Substitutions in a minibinder against a thioredoxin domain-containing protein

The surface covered by the binder consisted mostly of loops, bordered by charged side chains from neighbouring helices and strands. It belonged to a thioredoxin domain-containing protein from Microbacterium chengjingii. All structures and changes in binding came from computation, and none was checked by experiment.

Target sequence, possibly a single domain of the protein: MKLVLYTSAFCAPCAAARRAVADVQNLVPWVTSIERDVVAHETHAEADGISSTPTLLILSPSGREVFRAEGAPRTDQLLTAVALHRDAA

Starting minibinder, 93 residues: SKFSLFRKQQKEAEEIVELGANGGSAEEVLKKIDSVKFGLSKADKIESVIDFAIKLAKKNPKLKKKYLNVAKRLIPFMDPSIAEYYLEKIANQ

Co-folded model of the target and the binder:
Amino acid sequence: MKLVLYTSAFCAPCAAARRAVADVQNLVPWVTSIERDVVAHETHAEADGISSTPTLLILSPSGREVFRAEGAPRTDQLLTAVALHRDAA
Amino acid sequence: SKFSLFRKQQKEAEEIVELGANGGSAEEVLKKIDSVKFGLSKADKIESVIDFAIKLAKKNPKLKKKYLNVAKRLIPFMDPSIAEYYLEKIANQ
């Protein structure tokens, strides 16, 4: 399971989103995460249909998108989504 | 398009960090930060510039000290509640 956080420059809620992702990683060590600046990763952002920042994706082990949140998610919201999709393939 | 706005925001952030990296004072950098109008508070703009400077340092290892110094000089102007978090991020570079 991988968390992908899309961010941009001058994005006020992006800092809160980074902290929430970091908290989930600390609490759930088997989850991995990456951050993608949408300008630096424009091709990935277009392929994932990113239209705003922050946007958080949860990917299954096979790379399938199982969750998407636009805006800065709360840590409890992310923990719930991780638990719900824990066994996704 | 959304990507046009993202590119504009990144270009503004790059210009501010390069100003500080090329000898601009903290006052000159803060004045340029104040000119940014993306609907952000001053505190949010300062935090965003610090974070972008750290990202540039990661992306450009040869210029790492130059960009980290920009971030360090802006720390005193952050909200104290989050300054320690960014000092740790800088130290881990």

Each mutant was made from and compared with the template, meaning the best design so far, initially the starting sequence. Target residues are labelled as such, and all others belong to the binder.

1. E47D shortened a helix 3 glutamate that formed a salt bridge with target R19. Predicted binding was essentially unchanged, and the template was kept. D47 lost the bridge and only grazed target A15, while Y85 gained contact with target R18. The bridge seemed dispensable or replaceable in this setting.

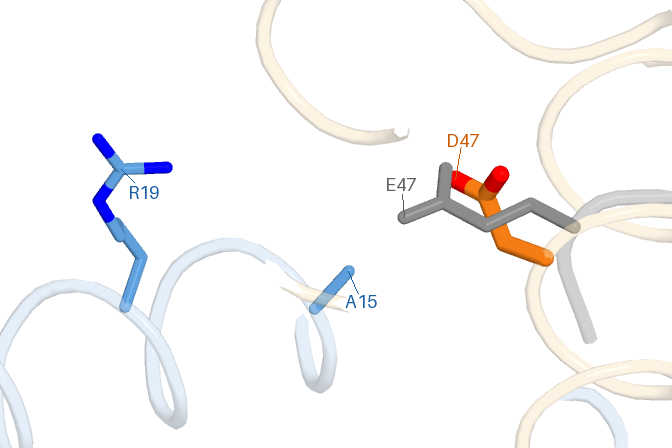
E47D beside target A15 and R19, with the old side chain gray, the new one orange and target residues blue. In every panel, a dashed line is a polar contact in that particular model; some don't hold up in repeat predictions, and the text doesn't count them.

2. F6L replaced a helix 1 ring that lay against target S8, V38, S52 and T53. The substitution was predicted to improve binding, and the mutant became the template. L6 retained only target S8 and V38. F52 reached target A9 and K55 paired with target D37, although K2, Q9 and L40 lost contacts. The smaller hydrophobic side chain may have let helix 3 settle more favorably.

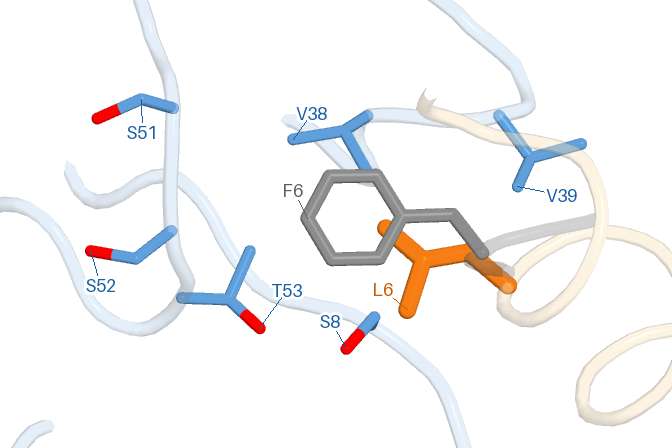
F6L with target S8, V38, V39, S51, S52 and T53.

3. A13M enlarged a helix 1 alanine that touched target F10. The mutant was inferior by the score and was set aside. M13 met target A9 and F10, and I16 also reached that ring, but L6 left target V38 and F52 left target A9. The added bulk probably displaced neighbouring packing.

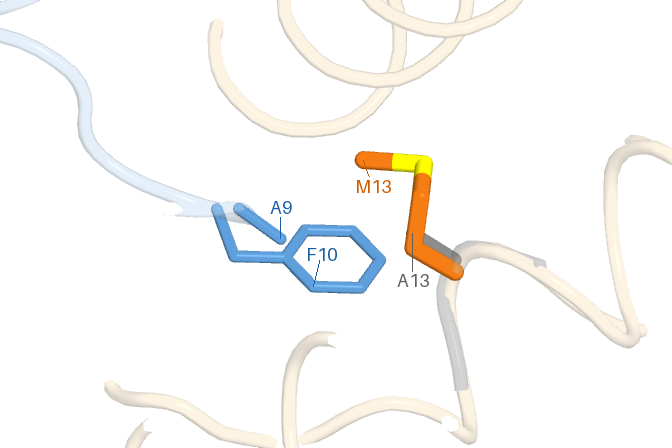
A13M next to target A9 and F10.

4. Q9D put a short acid in place of a helix 1 glutamate resting on target F10. It was predicted to impair binding severely, so Q9 stayed. D9 touched target A9 and F10, but F38 lost that ring and L6 lost target V38. Partly burying a carboxylate beside nonpolar groups may have been costly.

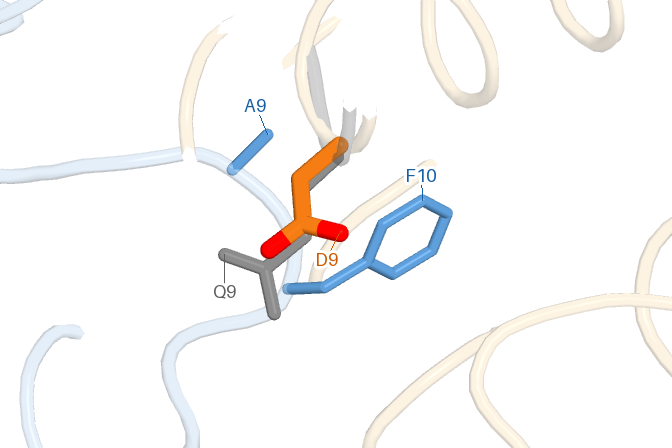
Q9D alongside target A9 and F10.

5. V36S exchanged a loop valine in contact with target F10 for a small polar residue. By the score this mutant was far inferior, and it was dropped. No reliable bound arrangement emerged, so new contacts could not be assigned. Valine plausibly helped form a hydrophobic pocket for the target ring.

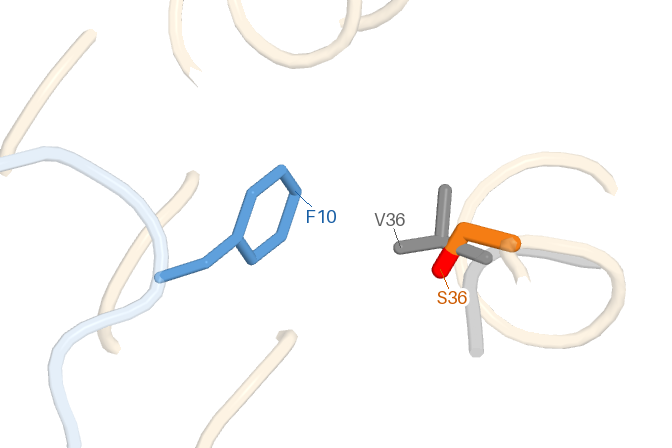
The V36S site and target F10.

6. Y85F removed the hydroxyl from a helix 5 tyrosine that leaned on target R19. The change was predicted to diminish binding and was not adopted. F85 spread across target R18, R19 and A22, but L6 lost target V38, F52 lost target A9, and K55 lost its bridge to target D37. These losses may have outweighed the broader local packing.

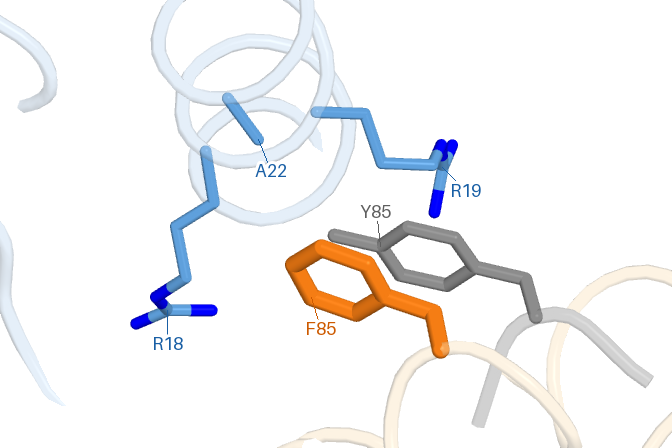
Y85F with target R18, R19 and A22.

7. L40N placed a polar amide where a loop leucine met target F10. It was predicted to diminish binding greatly, and leucine was retained. The binder could not be placed on the target with confidence. As at position 36, the likely cause was loss of nonpolar surface around the ring.

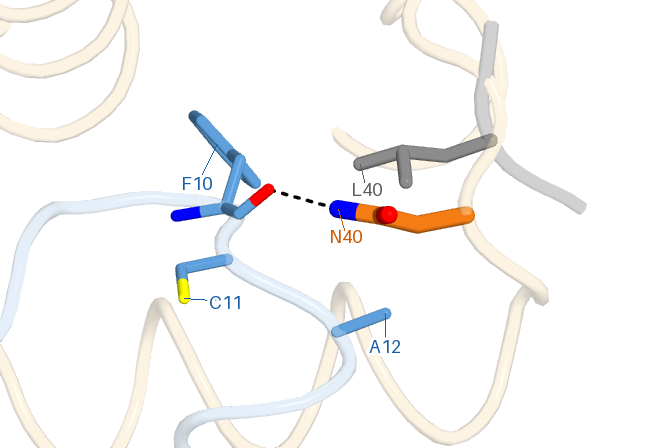
The L40N site near target F10, C11 and A12.

8. E47D was made again, now on the F6L template, where E47 touched target A15 and bridged to target R19. The mutant was far inferior by the score and was discarded. D47 held no lasting target contact, F52 lost target A9, and D51 approached the like-charged target E35. The cost of shortening this side chain apparently depended on the surrounding interface.

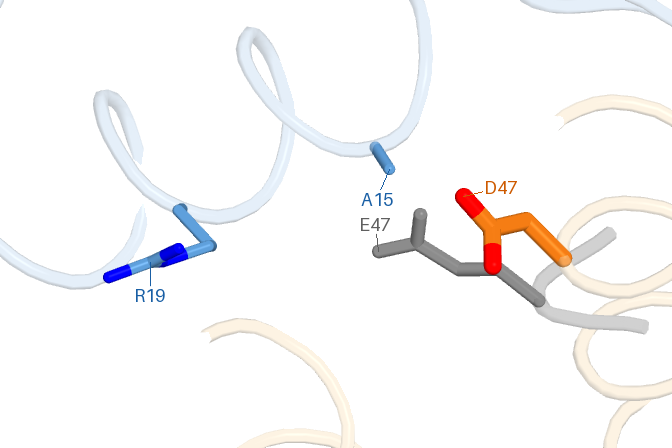
E47D with target A15 and R19.

9. Y85R introduced a positive charge at the tyrosine adjoining target R19. The score left mutant and template about level, so the template stood. R85 still lay against target R19, and other contacts were unchanged. Packing by the long side chain perhaps offset the repulsion between the arginines.

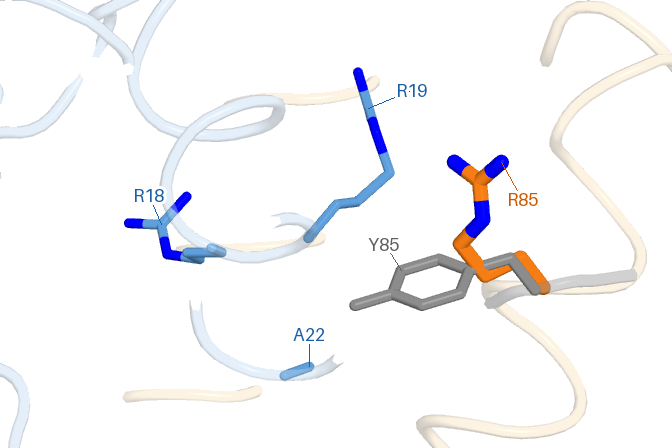
Y85R near target R18, R19 and A22.

10. Q10Y brought an aromatic ring to a helix 1 position that touched target V39. It was predicted to boost binding and joined F6L in the template. Y10 covered target D37 as well as target V39. K55 switched its salt bridge from target D37 to target E35, while L6 left target V38 and E47 left target A15. Wider coverage by the larger side chain was a plausible source of the gain.

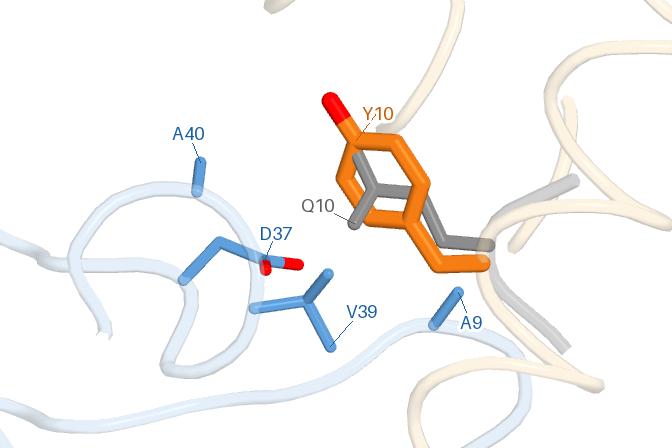
Q10Y among target A9, D37, V39 and A40.

11. E47W swapped the glutamate paired with target R19 for a bulky, neutral tryptophan. This was predicted to impair binding greatly, and the template was unchanged. W47 lay on target C11 and A12, while V36, K45 and V49 all lost target F10. Accommodating the indole seemed to pull the pocket off that ring, despite new hydrogen bonds from S1 and Y10.

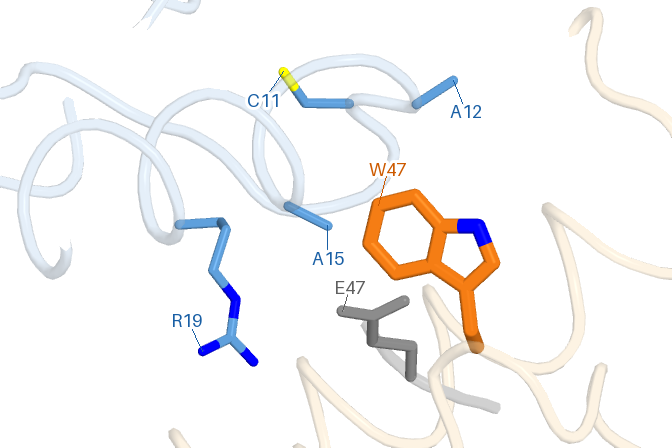
E47W with target C11, A12, A15 and R19.

12. D44I made a hydrophobic residue of a helix 3 aspartate that only brushed target A12. The score placed the mutant as far inferior, and it was not kept. I44 sat against target A12 and Y10 gained hydrogen bonds, but K45 lost target F10, E47 lost its bridge to target R19, and K2 lost a hydrogen bond to the backbone of target I50. The branched side chain may have shifted helix 3.

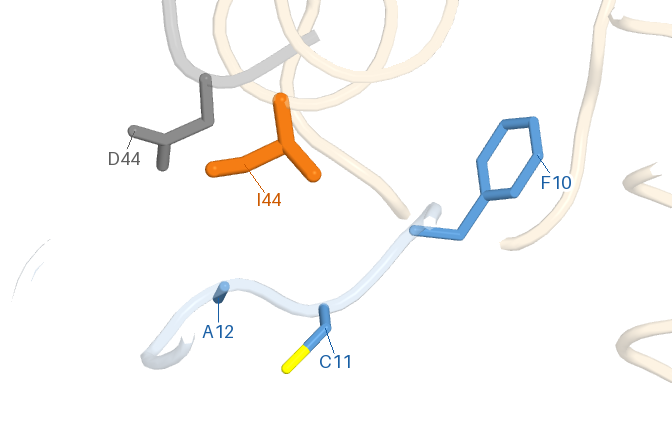
D44I beside target F10, C11 and A12.

13. Y10K substituted lysine for the tyrosine lying over target D37 and V39. No appreciable change in binding was predicted, and Y10 remained. K10 touched the same residues, and K55 moved its bridge back to target D37. Reach across this patch, which glutamine had not provided, appeared to matter more than aromaticity.

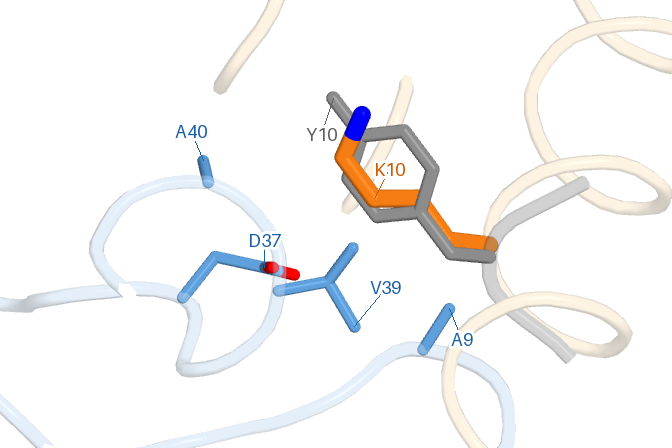
Y10K with target A9, D37, V39 and A40.

14. K45Y set a ring in place of the helix 3 lysine flanking target F10. The substitution was predicted to diminish binding sharply and was rejected. Y45 still touched target F10, but V36 and F38 no longer did, and R7 lost target V39. The rigid ring probably crowded a pocket that had accommodated lysine's flexible chain.

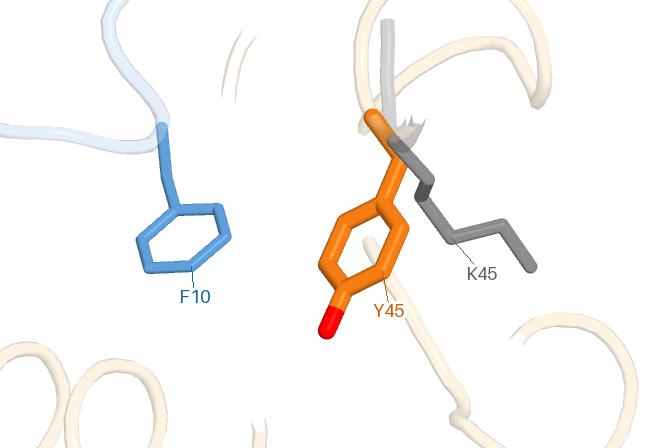
K45Y at target F10, with the old binder laid onto the new pose.

15. L40F enlarged the loop leucine, which now contacted target F10 and A12. The mutant was far inferior by the score, leaving the template in place. F40 made only glancing contact with target F10, and V36 and K45 lost that ring, although Y10 reached it. Together with L40N, this suggested that the position needed leucine's shape as well as its hydrophobicity.

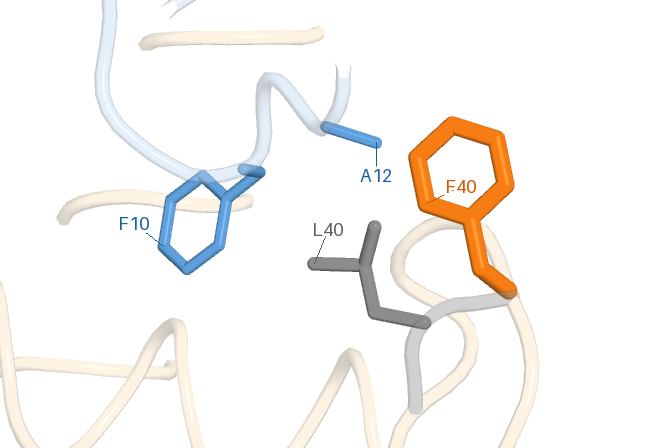
L40F near target F10 and A12.

16. Y85F and K89R were made together in helix 5, where Y85 now only skimmed target R18 and A22, and K89 lay near the like-charged target R18. The mutant was superior by the score and became the template. F85 rested on target R18, R19 and A22, R89 stayed near target R18, and E47 lost its bridge to target R19. Fuller packing may have helped, but neither substitution could be credited: Y85F alone had been inferior on an earlier template, and K89R was never tried alone.

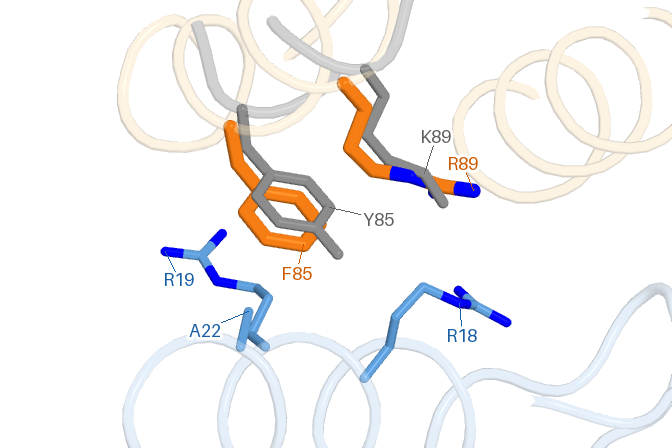
Y85F and K89R with target R18, R19 and A22.

The best design overall carried F6L, Q10Y, Y85F and K89R. It was far superior to the start by the score, and its interface was predicted with confidence.

Final sequence: SKFSLLRKQYKEAEEIVELGANGGSAEEVLKKIDSVKFGLSKADKIESVIDFAIKLAKKNPKLKKKYLNVAKRLIPFMDPSIAEFYLERIANQ

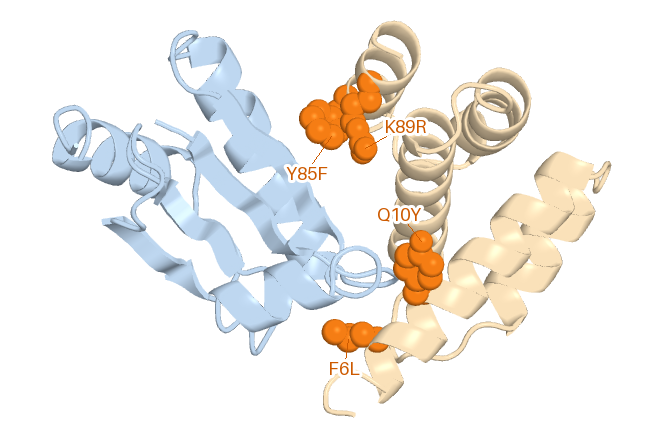
The whole final complex, with the target pale blue, the binder pale orange and side chains that differ from the start as orange spheres.

Above all, the predictions favored a closely fitted pocket around target F10. It was lined by hydrophobic V36, F38, L40 and V49, small A13, neutral Q9 and flexible K45, with S48 hydrogen bonding to the target backbone. Around it, R7, D51 and K55 formed salt bridges with target E42, R18 and E35, respectively, although these positions were never varied.

At the edges, the predictions favored leucine over phenylalanine at position 6, a long side chain such as tyrosine or lysine at 10, and keeping aspartate at 44 and glutamate at 47, even though the latter's salt bridge did not persist. Phenylalanine at 85 was favored only in the design that also had Y10 and R89. The changes to avoid were polar residues at 36 or 40, an acid at 9, and extra bulk at 13, 40, 45 or 47. New local contacts did not improve predicted binding when the pocket lost its hold on target F10.